Client: An exposed aspartate sits in a loop just past a helix on my target, a gene transfer agent protein from Thalassovita. The binder is a nanobody, and both chains are numbered sequentially.

Target: MTYALTAALQEAIYAQLTSDANLAALVDGVFDALPAGVLPQRYVQIGPEQARARSDKTGAGARHVFEVHVVGRDAGFLPVKQAAARVSDLLVDAPLPMSRGHIVSLRFSQAKATRDRSDDSRRITLRFTAQLYDS

Starting nanobody: DVQLVESGGGLVQPGGSLRLSCAASESNFRFISMAWYRQGPGEQRELVAVIWTRGRIAYADSVKGRFTISRDNAKNMVYLLMSNLRPEDTAVYYCNRQPRGPWGQGTQVTVSS

Predicted structure:
């Protein structure tokens, strides 16, 4: 039940984030798996995700918590924050088409900004909660 | 479904040139990073060149200065101009969305005297 919707949700998120001209102007790529070797200056990484079954009276729902990361090697946080804001605007309450099931709600939960001094990268981790129904 | 069709490979002498083409059917092509990969006999696929959505480009060290990646978003095309070819460039060349499957059949490049 819950795992059956994970792939559909990931594809829906990828399709949404790769169809927007404003995000495409802010990042060099959107990845649901990081490429081996070379990474660009600023990018979006989809994942990780966790699914947990929600027993409501209908019995077919699941709650998915997933992250979207915006990573960059810019001089400060403003470029990654601008891209992260666009990601949030694209996903919150979005009626994302899914190949299986549908989204009941999609909410922003949390954001965290971190700096990795070893490679001088900055990361915005966005956490979302999606309530899905398998119909 | 996304279809990626590579063409332009062939047999060429060392020092020669080839231009590879990749036709994509994807409707949001201009928003997607594109790359060329290659796989030699008994080897893993390796990245050759990437062109990202904002137009930035990266090459593998082994091909820098010899290969040029480009794209034509109006035609949904990606190109790889290969110059000064060497026998070690012999491989099947693939284009793909970085990093997404499925892989196509690729186009064979053979550099031999």
């Amino acid at each position: 039940m819950t795992y059956a919707l994970t792939a559909a949700l990931q594809e829906a998120i990828y399709a949404q984030l790769t169809s927007d001209a404003n995000l495409a102007a802010l990042v060099d790529g959107v990845f649901d798996a990081l490429p081996a070797g070379v990474l660009p200056q600023r990018y979006v990484q989809i994942g990780p995700e966790q699914a947990r079954a929600r027993s409501d009276k209908t019995g077919a729902g699941a709650r998915h918590v997933f992250e979207v990361h915006v990573v960059g090697r810019d001089a400060g946080f403003l470029p990654v924050k601008q891209a992260a804001a666009r990601v949030s605007d694209l996903l919150v309450d979005a009626p994302l088409p899914m190949s299986r099931g549908h989204i009941v709600s999609l909410r922003f939960s949390q954001a965290k900004a971190t700096r990795d001094r070893s490679d001088d990268s900055r990361r915005i981790t966005l956490r979302f909660t999606a309530q899905l129904y398998d119909s | 479904d996304v279809q990626l069709v590579e063409s332009g490979g062939g047999l060429v002498q060392p020092g020669g040139s080839l231009r590879l083409s990749c036709a994509a059917s994807e409707s949001n092509f201009r928003f997607i990073s594109m790359a060329w990969y290659r796989q030699g006999p008994g080897e893993q696929r390796e990245l050759v060149a990437v062109i990202w959505t904002r137009g930035r480009i990266a090459y593998a060290d082994s091909v820098k200065g010899r290969f040029t990646i480009s794209r034509d978003n109006a035609k949904n095309m990606v190109y790889l101009l290969m110059s000064n070819l060497r026998p070690e460039d012999t491989a099947v060349y693939y284009c793909n969305r970085q990093p997404r499957g499925p892989w196509g059949q690729g186009t064979q490049v053979t550099v031999s005297s």

Consultant: That is target Asp28, which meets the binder's Ser33 in CDR1 and Trp52, Thr53 and Arg54 in CDR2. Elsewhere, CDR1 lies against the target helix around Thr18, while CDR3 reaches target Glu11, Tyr14 and the loop from Phe31 to Pro35. Every structure here is predicted, and every effect comes from a computed assessment of the interface rather than a measurement.

Client: Would R54E be considered an affinity-maturing swap?

Consultant: No, it erodes predicted affinity. Binder Arg54 lies along target residues Ala25 to Asp28 and forms a salt bridge with the aspartate, despite target Arg42 nearby. The variant has no reliable pose, but glutamate probably turns that attraction into repulsion. The starting design stays the baseline, the best so far.

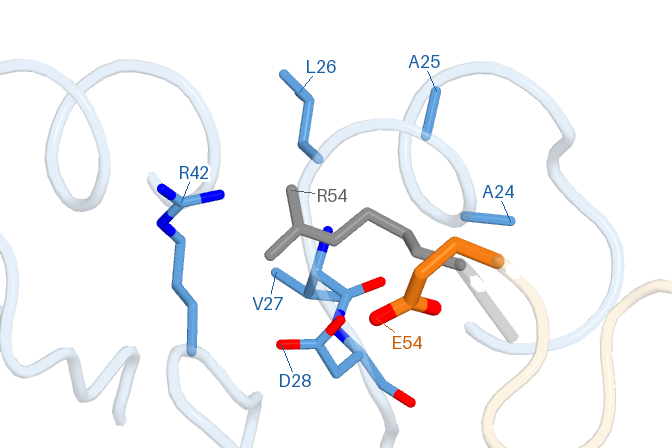
R54E laid onto the earlier pose, with the old side chain gray, the new one orange, and target residues including Asp28 and Arg42 blue. Here and below, any dashes link polar atoms that lie close in one sampled model; the text follows the consensus of the predictions, so the two can differ.

Client: If S33I/R97S were made, would binding suffer?

Consultant: Yes, it is predicted to suffer. Binder Ser33 hydrogen-bonds to the backbone of target Asp28, while Arg97 in CDR3 only grazes target Tyr14. Isoleucine cannot make that side-chain bond, but the variant's placement is uncertain and neither swap can be blamed alone.

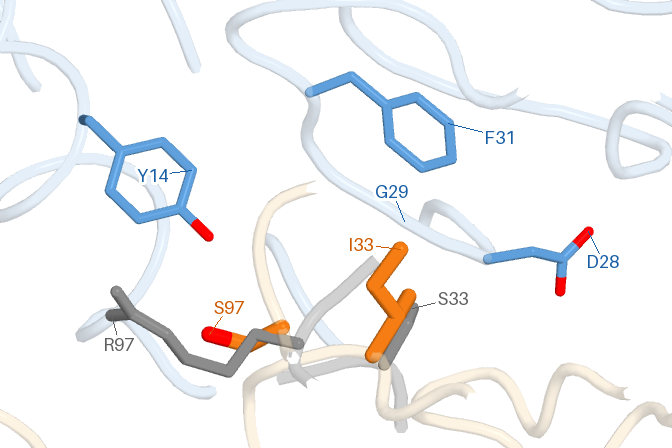
S33I/R97S beside target Tyr14, Asp28 and Phe31.

Client: Classify S33Y as affinity-enhancing, affinity-reducing or neutral.

Consultant: Affinity-reducing, by prediction. No dependable pose emerges. A tyrosine ring is plausibly too large for the space where serine reaches the backbone of target Asp28.

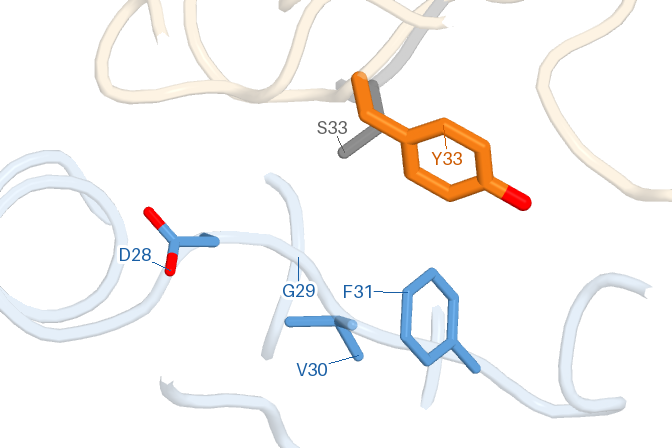
S33Y beside the target loop from Asp28 to Phe31.

Client: Should I32V/T53N go into the affinity-maturation round?

Consultant: No; the pair seems to undermine predicted binding. Binder Ile32 in CDR1 brushes target Tyr14 and Thr18, while Thr53 hydrogen-bonds to the backbone of target Val27 and Asp28. Asparagine may fit that loop less well, but the variant cannot be placed confidently, and this trial doesn't separate the swaps.

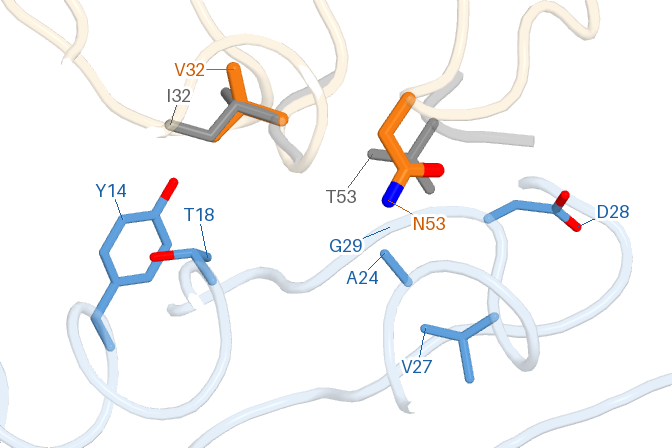
I32V/T53N laid onto the earlier pose, near target Tyr14, Thr18, Val27 and Asp28.

Client: Would Q98N count as affinity-maturing?

Consultant: Yes, it matures predicted affinity. In CDR3, Gln98 rests on target Pro35, whereas the shorter asparagine hydrogen-bonds to target Asp32. Binder Ser33, Leu47 and Thr53 gain packing against target Phe31, Pro35 and Asp28, respectively. That closer fit may outweigh binder Arg100 losing its salt bridge to target Glu11 and its contact with Tyr14. Q98N joins the baseline.

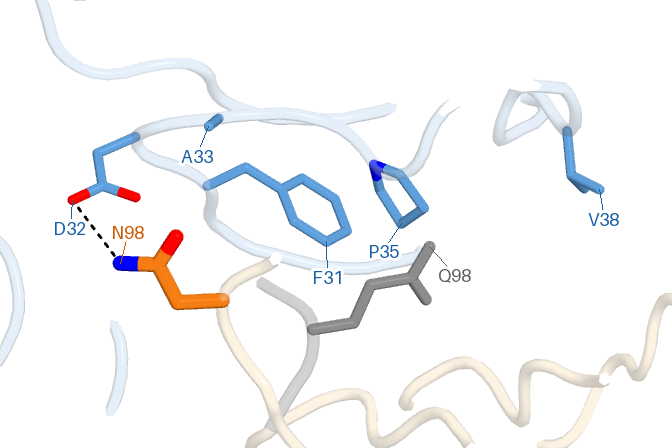
Q98N with target Phe31, Asp32 and Pro35.

Client: Would binding suffer with W52F?

Consultant: No, it is expected to hold steady. Either ring sits against target Asp28, Phe31, Val38 and Pro40, so the smaller one apparently covers this mostly nonpolar patch adequately. Binder Arg56 gains contact with target Gln41, but the baseline keeps Trp52.

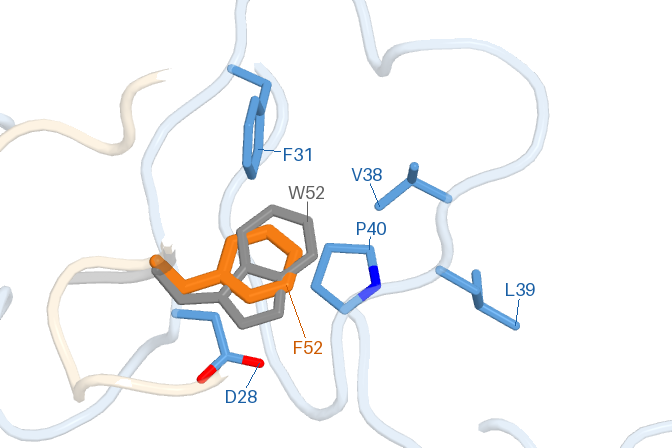
W52F among target Asp28, Phe31, Val38 and Pro40.

Client: How would you classify N28I?

Consultant: As affinity-reducing in the model. Binder Asn28 in CDR1 hydrogen-bonds to both the side chain and backbone of target Thr18, which isoleucine hardly reaches. Binder Ile32 and Arg54 also lose packing on target Thr18 and Leu26. A new bond from binder Thr53 to the backbone of target Ala24 apparently doesn't compensate.

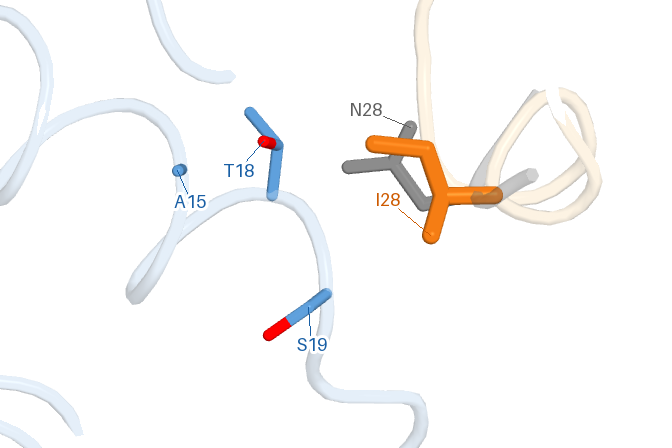
N28I near target Ala15, Thr18 and Ser19.

Client: Does S33E belong in the maturation round?

Consultant: No; it seems to undermine predicted binding severely. In this baseline, binder Ser33 nestles against target Phe31, and the variant finds no trustworthy pose. Glutamate would bring both bulk and negative charge close to the target's Asp28 loop, probably a poor combination.

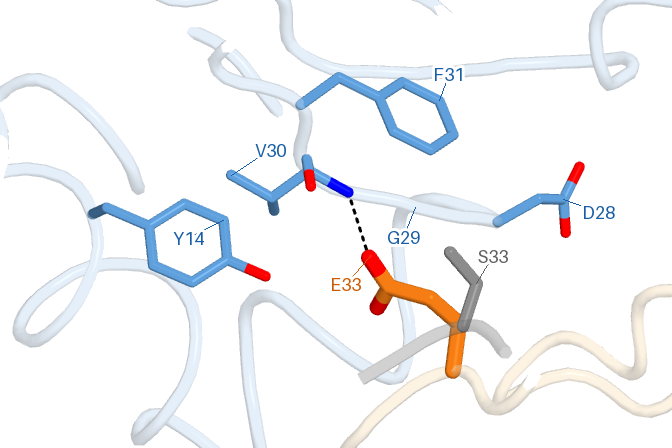
S33E with target Tyr14, Asp28 and Phe31.

Client: Is R100K an affinity-maturing change?

Consultant: No, computed affinity stays flat. Here Arg100 in CDR3 simply leans on target Ala33, and lysine does the same. One long, positively charged side chain seems to stand in for the other. Arginine stays.

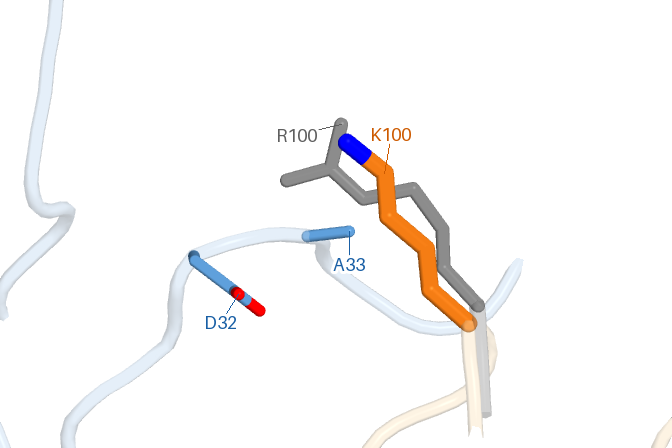
R100K beside target Asp32 and Ala33.

Client: If P99F were made, would binding suffer?

Consultant: No, predicted binding actually improves. Pro99 in CDR3 touches target Ala33 and Pro35, while phenylalanine spreads across target Phe31, Leu34 and Pro35, a hydrophobic surface that likely suits a broad ring. Binder Asn98 gains a hydrogen bond to target Tyr14, and binder Arg54 gains one to the backbone of target Val27, though some packing elsewhere is lost. P99F enters the baseline.

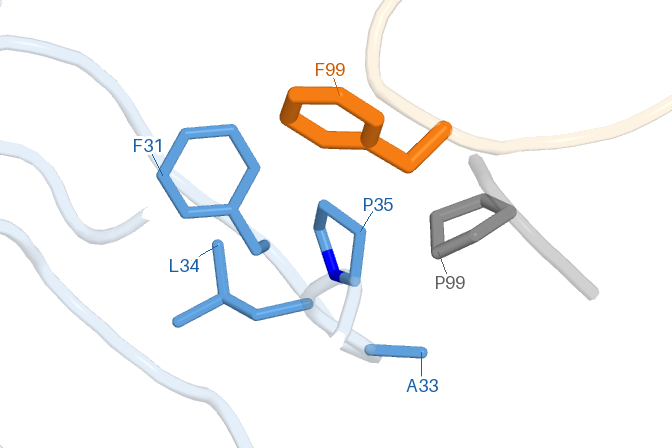
P99F against target Phe31, Ala33, Leu34 and Pro35.

Client: Is N28Y enhancing, reducing or neutral?

Consultant: Neutral for predicted affinity. In this comparison binder Asn28 lies against target Ser19, as does tyrosine. Since tyrosine is tolerated where isoleucine is not, asparagine itself seems dispensable, although those trials use different baselines. Asn28 is retained.

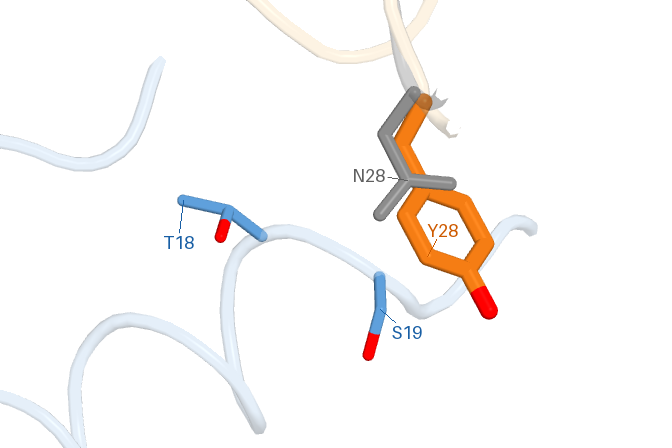
N28Y next to target Thr18 and Ser19.

Client: Should S33D go into the round?

Consultant: No; modelled binding falls sharply. Binder Ser33 hydrogen-bonds to the backbone of target Asp28 and touches target Phe31, while the variant's pose is unresolved. Aspartate is shorter than glutamate yet also very costly, which suggests that negative charge is a problem here beyond size.

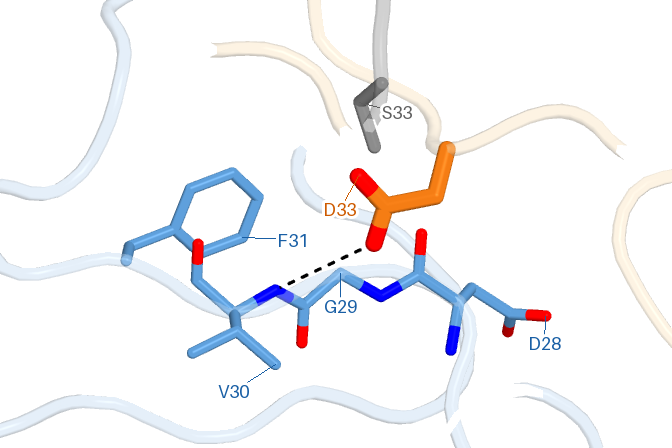
S33D alongside target Asp28, Gly29, Val30 and Phe31.

Client: Would N98D mature affinity?

Consultant: No, predicted affinity stays level. Aspartate keeps asparagine's hydrogen bond to target Tyr14 and its contact with target Phe31. It loses the bond to the backbone of target Val30 but adds packing on Tyr14. Binder Ser33 and Arg54 also lose bonds to the target backbone, so the contacts don't fully explain the tie. The baseline keeps Asn98.

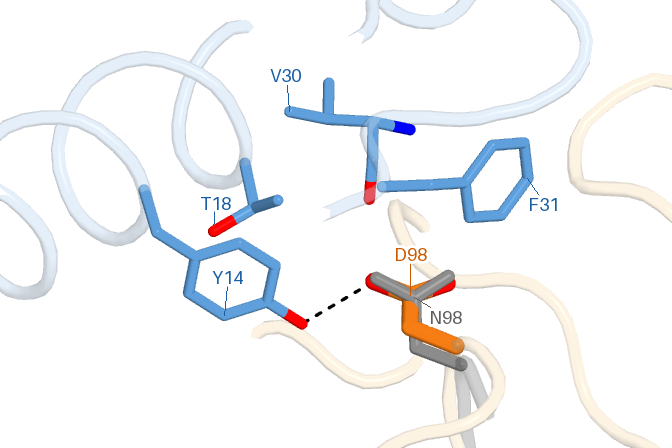
N98D with target Tyr14, Val30 and Phe31.

Client: Would T53V/A58Q make binding suffer?

Consultant: No, binding is expected to improve. Both positions are in CDR2. Valine gives up threonine's side-chain hydrogen bonds, but keeps the backbone-to-backbone bond with target Asp28 and adds contact with target Ala24. Where Ala58 scarcely meets target Val38, glutamine rests on it and hydrogen-bonds to the backbone of target Gly37 and Leu39. Binder Arg56 also bonds to the Leu39 backbone, while binder Ser33 loses its bond to target Asp28. Both swaps join the baseline, and neither can take the credit alone.

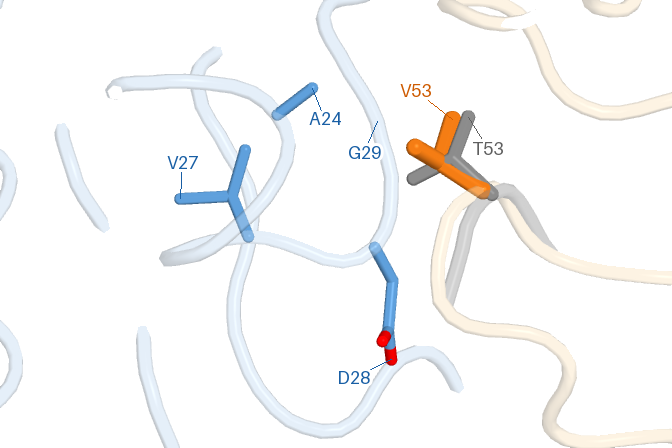
T53V near target Ala24, Val27 and Asp28.

Client: Classify W52F on this baseline.

Consultant: Affinity-enhancing, as modelled. Phenylalanine again meets the same target residues as tryptophan: Asp28, Phe31, Val38 and Pro40. Binder Ser33 regains its bond to the Asp28 backbone, and binder Gln58 loses its packing on target Val38. The ring's own contacts don't explain why a previously neutral swap now helps; perhaps it fits better among the altered neighbours. W52F is carried forward.

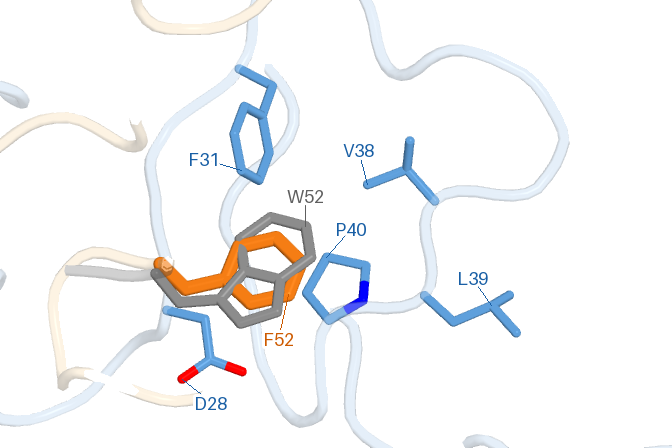
W52F with target Asp28, Phe31, Val38 and Pro40.

Client: Should I32F be included in the round?

Consultant: Optional; predicted binding seems unaffected. Binder Ile32 contacts target Thr18, and phenylalanine extends to target Tyr14 as well. Binder Asn28 loses its bond to the Thr18 backbone, which may cancel the gain. Ile32 stays.

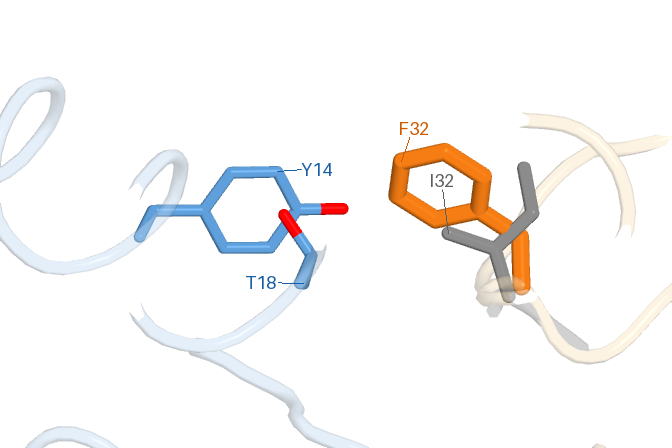
I32F beside target Tyr14 and Thr18.

Client: Would V53Y/R100M be considered affinity-maturing?

Consultant: No, it greatly erodes predicted affinity. Tyrosine still touches target Ala24 and Asp28 and bonds to the Val27 backbone, but valine's backbone-to-backbone bond with Asp28 disappears. In this baseline, binder Arg100 forms salt bridges with target Glu11 and Asp32 and lies against Tyr14; uncharged methionine merely skims that tyrosine. CDR1 also loses contacts with target Thr18 and Ser19. Either swap, or both, could be responsible.

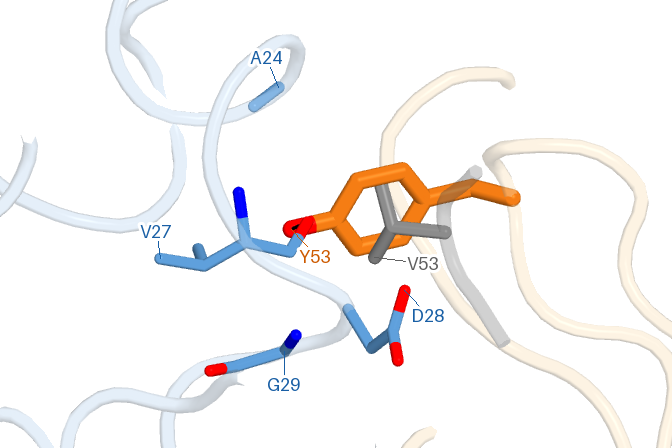
V53Y beside target Ala24, Val27 and Asp28.

Client: If R100F were made, would binding suffer?

Consultant: Yes, computed binding suffers. Phenylalanine makes no consistent contact with the target, whereas arginine pairs with target Glu11 and Asp32 and rests on Tyr14. With lysine tolerated earlier, this suggests that the acidic patch prefers a positive charge. Arg100 stays.

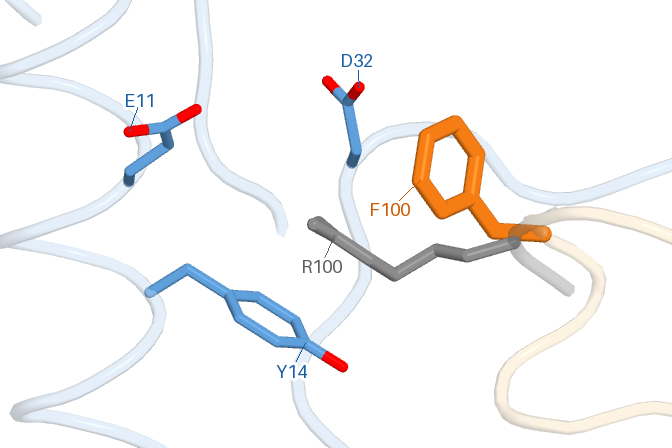
R100F with target Glu11, Tyr14 and Asp32.

Client: Which design is best overall?

Consultant: The one carrying W52F/T53V/A58Q/Q98N/P99F. It is predicted to bind far better than the starting nanobody, and its interface is modelled with confidence.

Final nanobody: DVQLVESGGGLVQPGGSLRLSCAASESNFRFISMAWYRQGPGEQRELVAVIFVRGRIQYADSVKGRFTISRDNAKNMVYLLMSNLRPEDTAVYYCNRNFRGPWGQGTQVTVSS

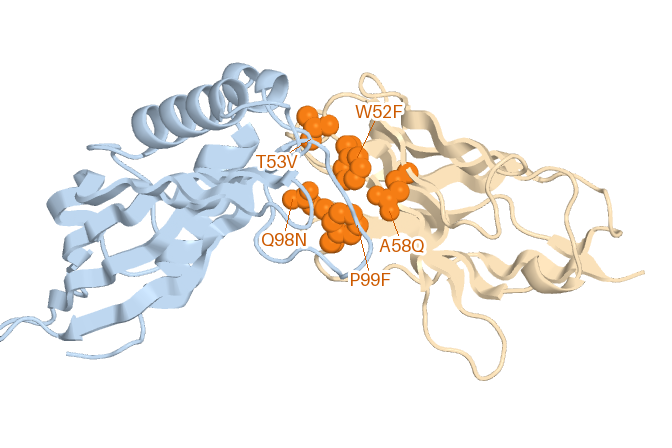
The whole final complex, with the target pale blue, the binder pale orange, and side chains that differ from the start as orange spheres.

Client: What does this target want from a binder?

Consultant: Around target Asp28, the predictions favor a small serine at binder position 33, a compact residue at 53 that preserves the backbone pairing, and arginine at 54 for the salt bridge. The target's nonpolar surface around Phe31, Pro35 and Val38 suits aromatic rings, with phenylalanine at binder positions 52 and 99. Binder Arg56 and Gln58 add hydrogen bonds to the target backbone, though the glutamine's benefit is seen only together with Val53.

In CDR3, they favor a short polar residue at 98 that bonds to target Tyr14, and a positive side chain at 100 facing target Glu11 and Asp32. In CDR1, binder Phe31 covers the surface around target Thr18 and Ala21, supported by asparagine or tyrosine at 28 and a hydrophobic residue at 32.

Above all, they disfavor acidic residues at binder position 33. They also argue against bulk there, glutamate at 54, isoleucine at 28, and a hydrophobic replacement for Arg100.